# Fitting a minibinder to the sheet of a metallo-beta-lactamase domain

A beta sheet with an exposed face and edge poses a double chemical problem: the face presents greasy side chains, bordered by charges, while the edge presents backbone groups that can hydrogen-bond. The target here, a metallo-beta-lactamase domain-containing protein from the SAR116 cluster, offers such a site to a 69-residue minibinder. All structures and binding effects described here are computed, not measured.

Target sequence: MAVKNSMARQGQLSWLKLQHPGGCYGYRIDAGGKRFCYLTDNEYDQGQFAQLVDFTAGADLVIWDGMFTNDEQASKAGWGHSSIEQGIDFYQNTDIKRLMITHHAPFRHDDMLAKLEKKLPQGMIFAKDQLRIML

Starting binder: NEEERRLFQEFVIYLLFEIANALEEYPDAKIDLVIGQKGGKLYGEVKSSNKEVEKELRRAIEEFLKEHQ

Folding the sequences together gives this model.
């Protein structure tokens, strides 16, 4: 992965291999006293928990791949994506300040997202058709 | 496709660096960044409670798009 460094960039980029067909990396940015993590294209399982907790420790924002619900994920094993409920569980068991769920399945309409959004803990939010970052 | 996904990822990472650096200078700034990709073409829009942060981030978006599209 090539990150453009022609500007006076001050910070660190770290990465972690994720579970995704063909391979994929999650990224962590430590800059300006902030920590942001981008963890899309990951098929999360409990075996990753300790590693991801260490990677995301103290993060101000984590972007999480919530393509499926848990029920949907049972039939989508090997697709390389995580569930919304896994993101909620991860957020509730870590010190992350904010977790944003993105990469929703194409079949998930806005009214379904609105219903699921009402169940989100404080500090979590859905990104929808676009990646929207509010800080 | 894979090339488009890689470019979008690079865009996100680049802008997260810019956001972090802007917040170091202006810690109280609020930032609302929208980025996406349609037909292989990246786009981004930003608003901020701080005019200098908004200007800096808008310039960063424009520079990335100019260099990669």
């Amino acid at each position: 992965m090539a990150v453009k460094n022609s500007m006076a960039r001050q910070g660190q980029l770290s990465w972690l291999k994720l579970q995704h067909p063909g391979g994929c990396y999650g990224y962590r940015i430590d800059a300006g006293g902030k920590r942001f993590c981008y963890l899309t294209d990951n098929e999360y399982d409990q075996g990753q928990f300790a590693q991801l907790v260490d990677f995301t420790a103290g993060a101000d924002l984590v972007i999480w791949d919530g393509m499926f619900t848990n029920d949907e994920q049972a039939s989508k094993a090997g697709w390389g994506h995580s569930s919304i409920e896994q993101g909620i569980d991860f957020y509730q068991n870590t010190d992350i300040k904010r977790l944003m769920i993105t990469h929703h399945a194409p079949f998930r309409h806005d009214d379904m997202l609105a219903k699921l959004e009402k169940k989100l803990p404080q500090g979590m939010i859905f990104a929808k058709d676009q990646l929207r970052i509010m800080l | 496709n894979e090339e488009e996904r890689r470019l979008f990822q690079e865009f996100v990472i680049y802008l997260l660096f810019e956001i972090a650096n802007a917040l170091e200078e202006y810690p109280d700034a609020k930032i609302d960044l929208v980025i996406g990709q349609k037909g292989g073409k990246l786009y981004g829009e930003v608003k901020s409670s701080n005019k200098e942060v908004e200007k800096e981030l808008r310039r960063a978006i424009e520079e990335f798009l100019k260099e990669h599209q």

The binder's first helix covers the face, setting V12, I13, L16 and F17 against a patch that includes target Y27, I29, F36 and Y38. Its first strand pairs with the edge along target L131, I133 and L135. Below, residues belong to the binder unless labelled as the target's. Each trial starts from the best design so far and is compared with it, and only improvements carry forward.

## Trial 1: Y43F and E63G

Predicted binding to the target after Y43F and E63G: unchanged, tentatively. On the second strand, phenylalanine still rests against target Q130 but lacks tyrosine's hydroxyl and loses the hydrogen bond, which therefore seems dispensable. Position 63, in the second helix, stays out of the interface.

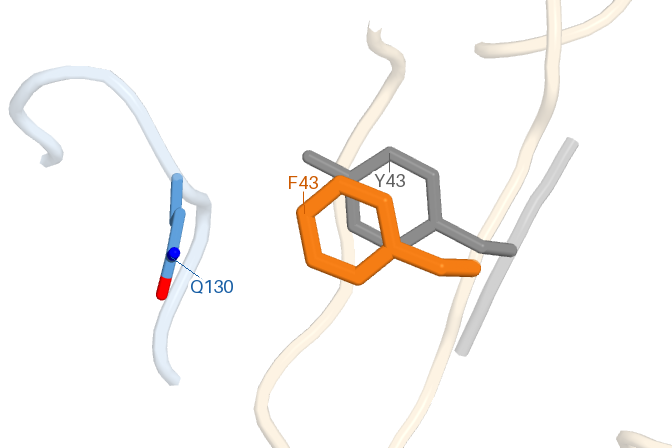
Y43F beside target Q130, with the old side chain gray, the new one orange and the target blue. Here and below, any dashes link polar atoms that lie close in one sampled model; the text goes by what most predictions agree on, which may be fewer bonds.

## Trial 2: E63I

The E63I variant is predicted to associate about as readily as the best design so far. Neither glutamate nor isoleucine makes lasting contact with the target, which probably explains why trading charge for hydrocarbon matters so little.

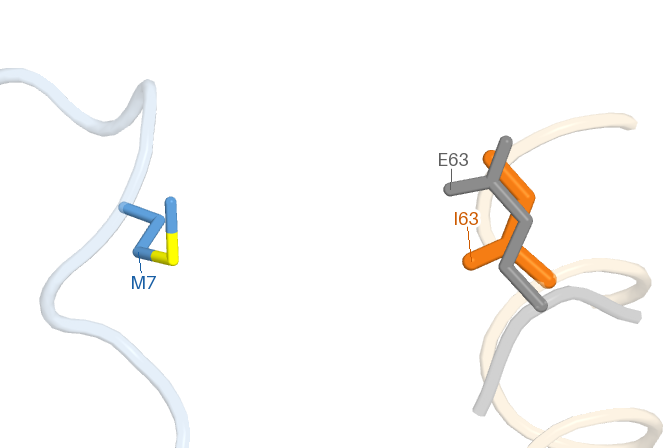
E63I, shown with target M7.

## Trial 3: L16W and D32S

Introduce L16W and D32S and what you get is a decline in predicted binding. Tryptophan retains leucine's contacts with target I29 and F36 and reaches target I133, but Q9, I13 and F17 each lose some contact, suggesting that the large ring displaces the helix. On the first strand, serine gives up the salt bridge to target R132 and touches target M134. Either replacement could be responsible.

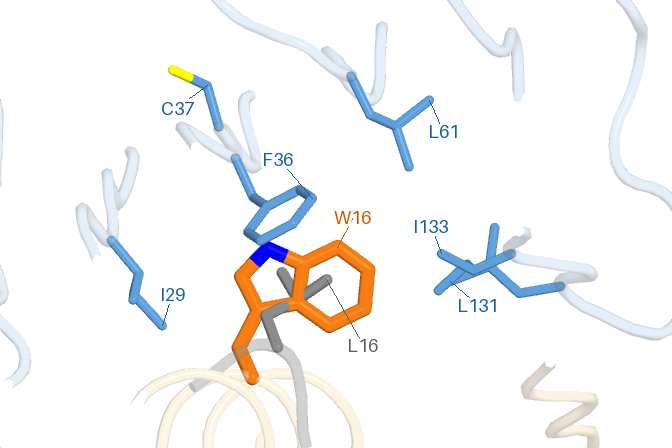
L16W among target I29, F36, L61 and I133.

## Trial 4: D32W

Predicted binding after D32W: essentially unchanged. The salt bridge to target R132 disappears, and the indole lies against target M134. Either the bridge contributes little or the new nonpolar contact makes up for it.

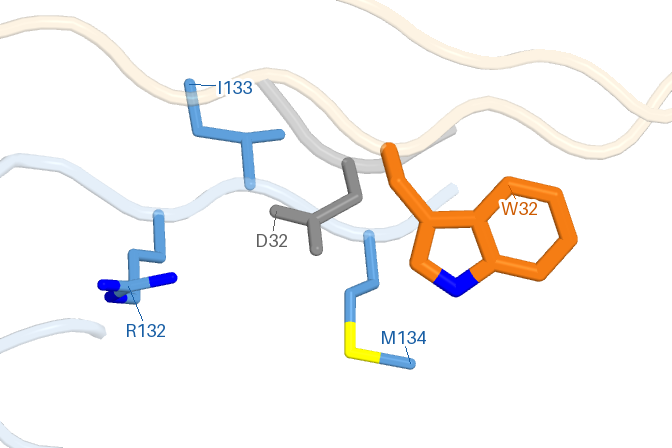
D32W beside target R132, I133 and M134.

## Trial 5: Y14W and N21Q

With Y14W and N21Q, the binder is expected to associate about as readily as before. Both sit in the first helix. Position 14 loses its contact with target M7, while the longer amide at 21 reaches target A8 and hydrogen-bonds to its backbone. These changes may cancel, or both may be minor.

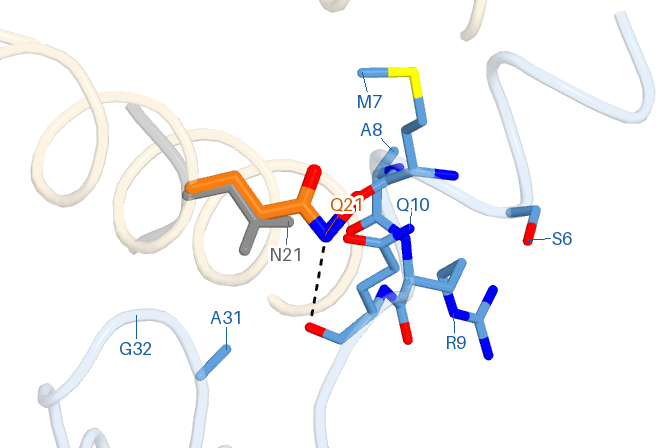
N21Q near target M7, A8, R9 and Q10.

## Trial 6: L16N and L33R

Introducing L16N and L33R brings a steep decline in predicted binding. The leucines had covered target I29 and F36 from the helix and target I133 from the strand. The variant cannot be placed reliably, so its contacts are unknown, but burying an amide and a charge among these hydrocarbons would plausibly be costly.

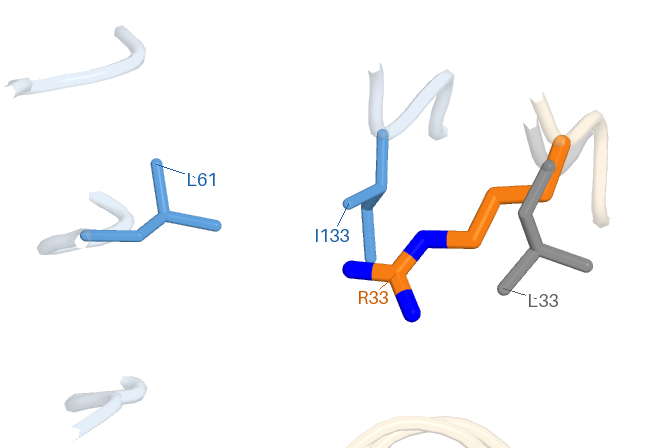
L33R near target L61 and I133, with the variant laid onto the earlier design's pose.

## Trial 7: N21Q and L33M

Computed binding after N21Q and L33M: about the same. This time Q21 only grazes the target. M33 preserves the backbone hydrogen bond to target I133 but loses leucine's side-chain contact, while I19 now meets that residue, perhaps compensating.

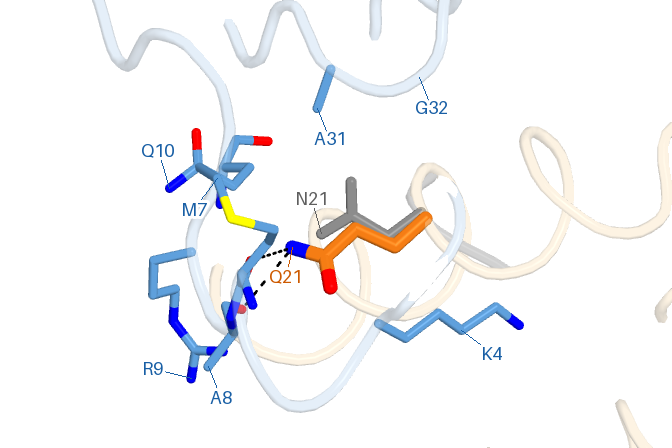
N21Q with target M7, R9, Q10 and A31.

## Trial 8: A20I and L33W

The variant carrying A20I and L33W is predicted to associate far less readily, and no dependable bound arrangement emerges. A20 had sat against target A31 and K34, and L33 against target I133. Both replacements add bulk, so crowding is a reasonable inference, though their effects cannot be separated.

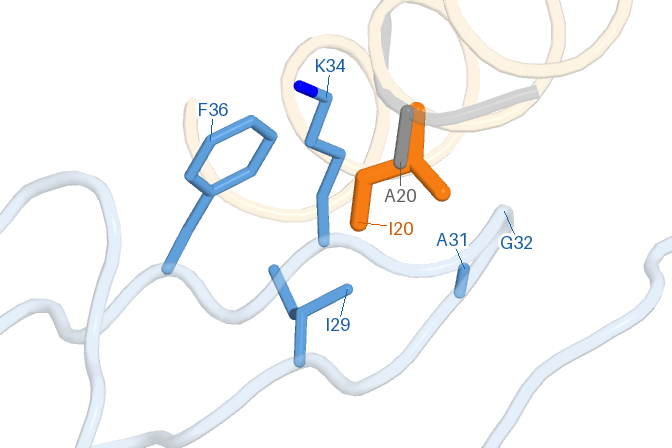
A20I near target A31, K34 and F36, with the variant superimposed on the earlier design's pose.

## Trial 9: L42V

Introduce L42V and what you get is an improvement in predicted binding, so V42 is carried forward. Neither leucine nor the smaller valine consistently touches the target from this second-strand position, and neighbouring Y43 stops leaning on target Q130. The contacts do not explain the gain, although valine's preference for strands may help the fold.

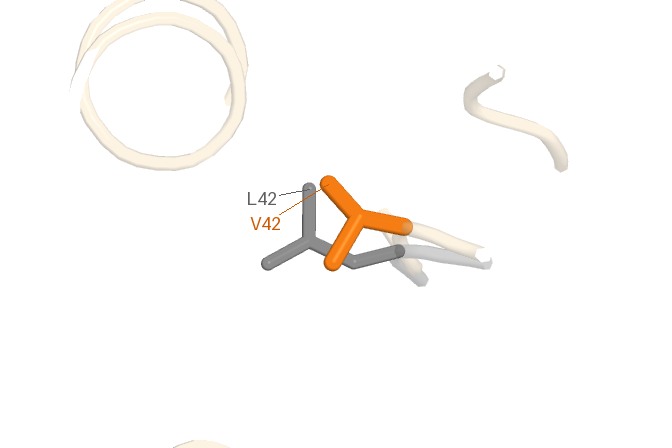
L42V, with no target residue close enough to draw.

## Trial 10: L33K

Predicted binding after L33K: reduced. The backbone hydrogen bond to target I133 survives, so lost strand pairing is an unlikely cause. More plausibly, lysine's charge is poorly accommodated beside that nonpolar residue, consistent with the tolerance for methionine and the decline of the arginine-containing variant.

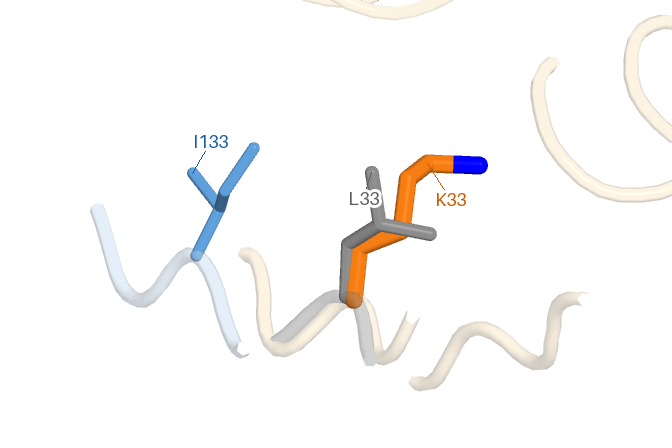
L33K beside target I133.

## Trial 11: Q9E and A20G

With Q9E and A20G, the binder is predicted to associate more readily, and both first-helix replacements are kept. Glutamate lies against target Y27 and Y38 as glutamine did. Glycine only skims target A31, K34 and F36, where alanine made firmer contact. Removing the methyl group may let the helix settle, but the added charge could also contribute.

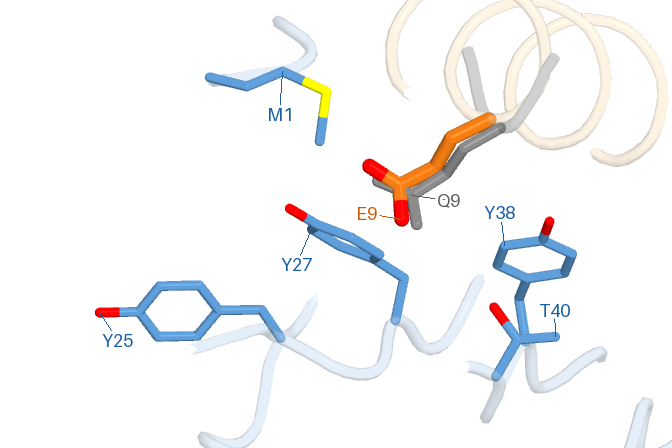
Q9E among target Y25, Y27 and Y38.

## Trial 12: F8Y and N50S

Introducing F8Y and N50S produces no clear shift in predicted binding. Either ring at helix position 8 merely brushes target Y38 and L131, and loop position 50 has no regular partner on the target. Elsewhere, L33 loses side-chain contact with target I133, at no apparent cost.

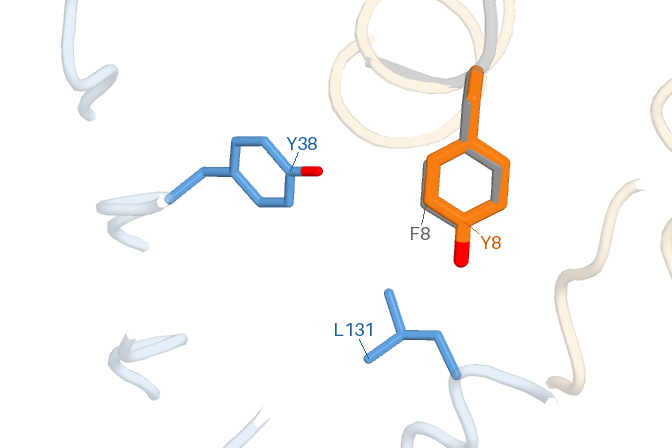
F8Y near target Y38 and L131.

## Trial 13: F8Y and I19L

Predicted binding after F8Y and I19L: improved, and both are carried forward. Y8 now rests on target L131. L19 keeps isoleucine's contact with target F36 and extends to target L135, while L33 and I35 lose side-chain contacts along the edge. Leucine branches farther from the backbone and may fit this nonpolar corner better. The previous trial points toward I19L as the contributor, but it is not tested alone.

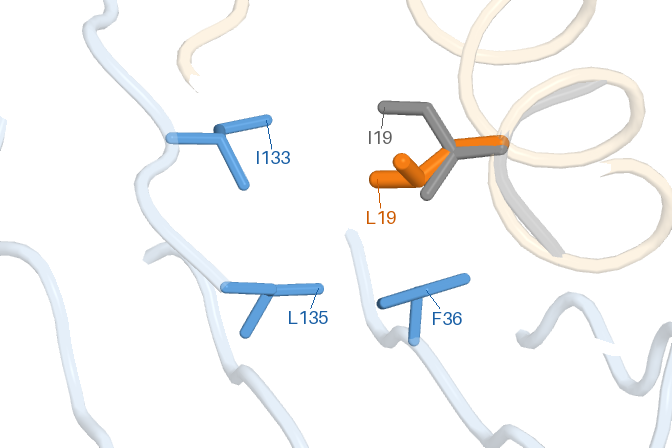
I19L beside target F36, I133 and L135.

## Trial 14: E9L

The E9L variant is expected to associate about as readily as the best design so far. Leucine meets target Y27 and Y38, just as glutamate and glutamine do. These rings seem to accept varied side chains, with no particular need for a negative charge.

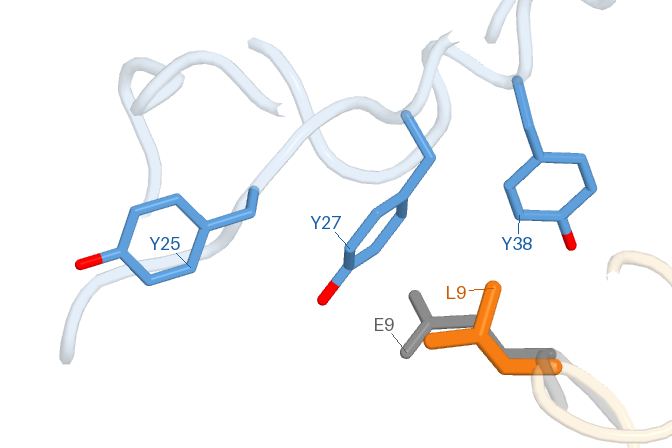
E9L among target Y25, Y27 and Y38.

## Trial 15: L16F and L23E

Introduce L16F and L23E and what you get is no real shift in modelled binding. Phenylalanine keeps target I29 and F36 covered and also reaches target L61, I63 and I133. E23 retains leucine's contacts with target K34 and L135, while E18 loses its salt bridge to target R9. Any benefit of the wider hydrophobic contact may be offset by these other changes.

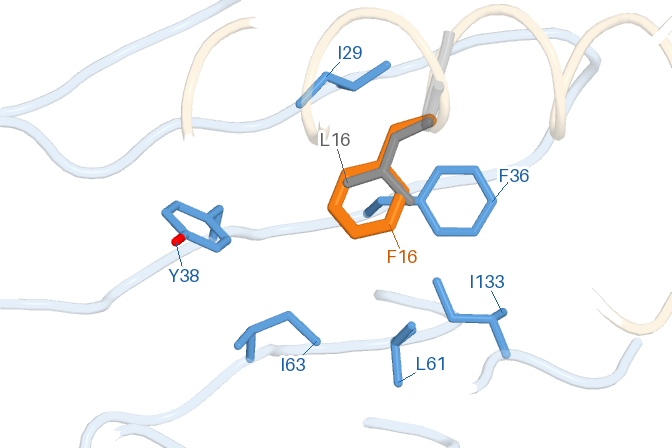
L16F among target I29, F36, L61, I63 and I133.

## Trial 16: I13Y and D32S

Predicted binding after I13Y and D32S: greatly reduced. Tyrosine keeps isoleucine's contacts with target Y27 and I29 and adds target Y38. Meanwhile E9 leaves target Y27 and R5 gains hydrogen bonds to target T40 and H103, hinting that the ring shifts the helix. Serine loses the salt bridge to target R132. Since D32W tolerates that loss, crowding at 13 is plausible, but D32S appears in trial 3 too and may share the blame.

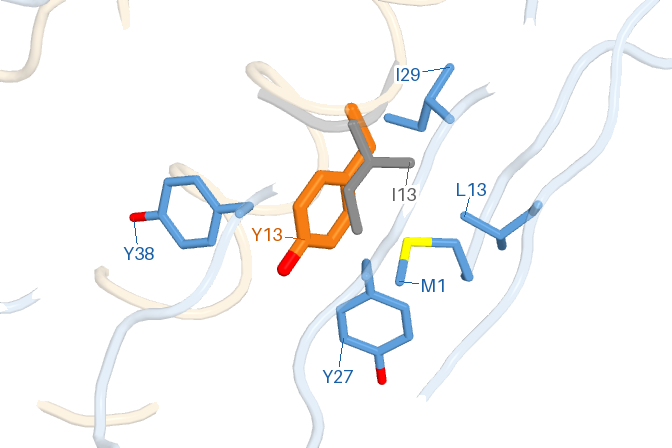
I13Y beside target Y27, I29 and Y38.

## Trial 17: E25R

The E25R variant is predicted to associate about as readily as before. Glutamate only glances off target K4, and arginine finds no lasting partner, so charge at this end of the helix seems unimportant. A new hydrogen bond from N21 to the backbone of target Q10 brings no evident gain.

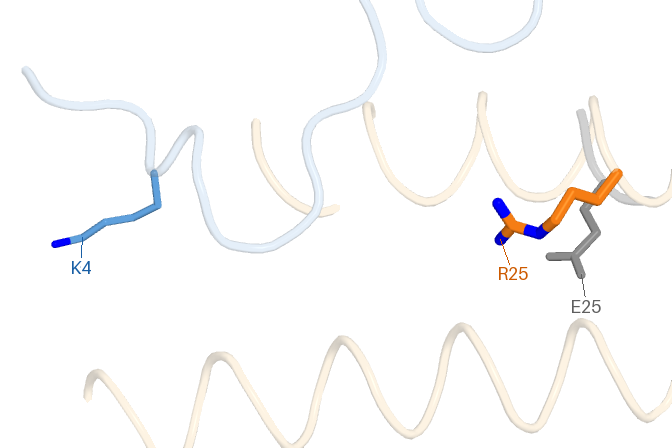
E25R near target K4.

## Trial 18: L19I and N21Y

Introducing L19I and N21Y brings a decline in predicted binding. Returning to isoleucine preserves contact with target F36 but forfeits target L135. Tyrosine at 21 stays against target R9 and adds target A31. The result fits a preference for leucine at 19, though the tyrosine may carry its own cost.

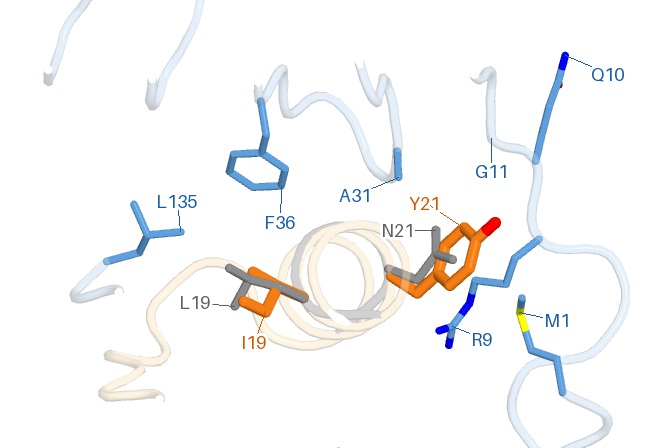
N21Y and L19I with target R9, A31, F36 and L135.

## Trial 19: F17E and E25K

Computed binding after F17E and E25K: reduced. F17 spreads across target G11, Q12, L13, I29 and A31, whereas glutamate scarcely reaches target I29. E9 also leaves target Y27 and sits near the like charge of target D41. K25 makes no sustained contact, and E25R was neutral, so losing the aromatic ring is the likelier cause.

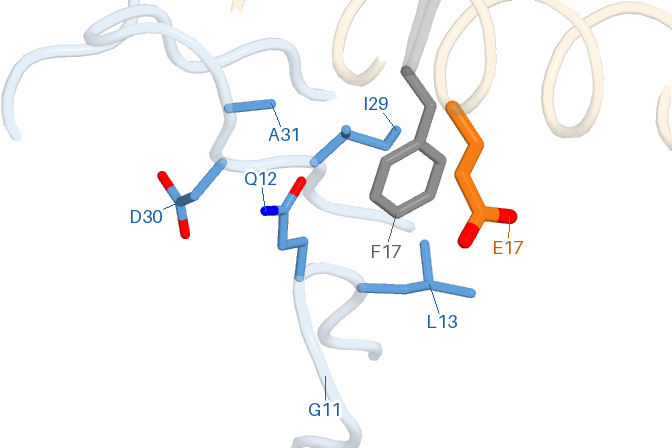
F17E with target G11, Q12, L13, I29 and A31.

## The design with F8Y, Q9E, I19L, A20G and L42V

The best design overall comes from trial 13. Its predicted binding is far better than that of the starting binder, and its interface is modelled with confidence.

Final binder: NEEERRLYEEFVIYLLFELGNALEEYPDAKIDLVIGQKGGKVYGEVKSSNKEVEKELRRAIEEFLKEHQ

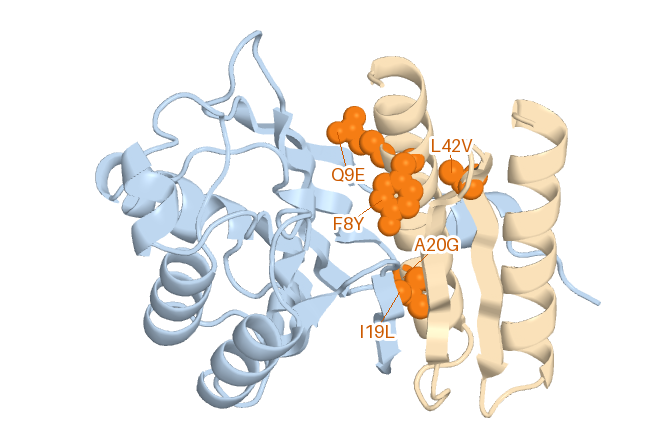
The whole final complex, with the target pale blue, the binder pale orange and the side chains that differ from the start as orange spheres.

## What this target wants from a binder

The predictions favor a hydrophobic helix face over the sheet: V12, I13 and L16 against target Y27, I29, F36, Y38 and L131, and aromatic F17 spanning target L13 and A31. They lean toward leucine at 19, reaching target F36 and L135, and a very small residue at 20, although both preferences rest on paired replacements.

Along the edge, the favored design pairs the backbones of I31, L33 and I35 with target L135, I133 and L131, with leucine or methionine suiting position 33. Around the rim, R5, E18 and D32 form salt bridges to target D41, R9 and R132, though tryptophan can stand in at 32. Valine is favored at 42 despite lying outside the interface, and positions 9, 25 and 63 tolerate quite different chemistry.

The predictions disfavor lysine at 33. Paired replacements also caution against polar or charged residues at 16 and 17, tryptophan at 16 or 33, tyrosine at 13, isoleucine at 20 and serine at 32. Extra contacts from a larger side chain do not reliably improve predicted binding here.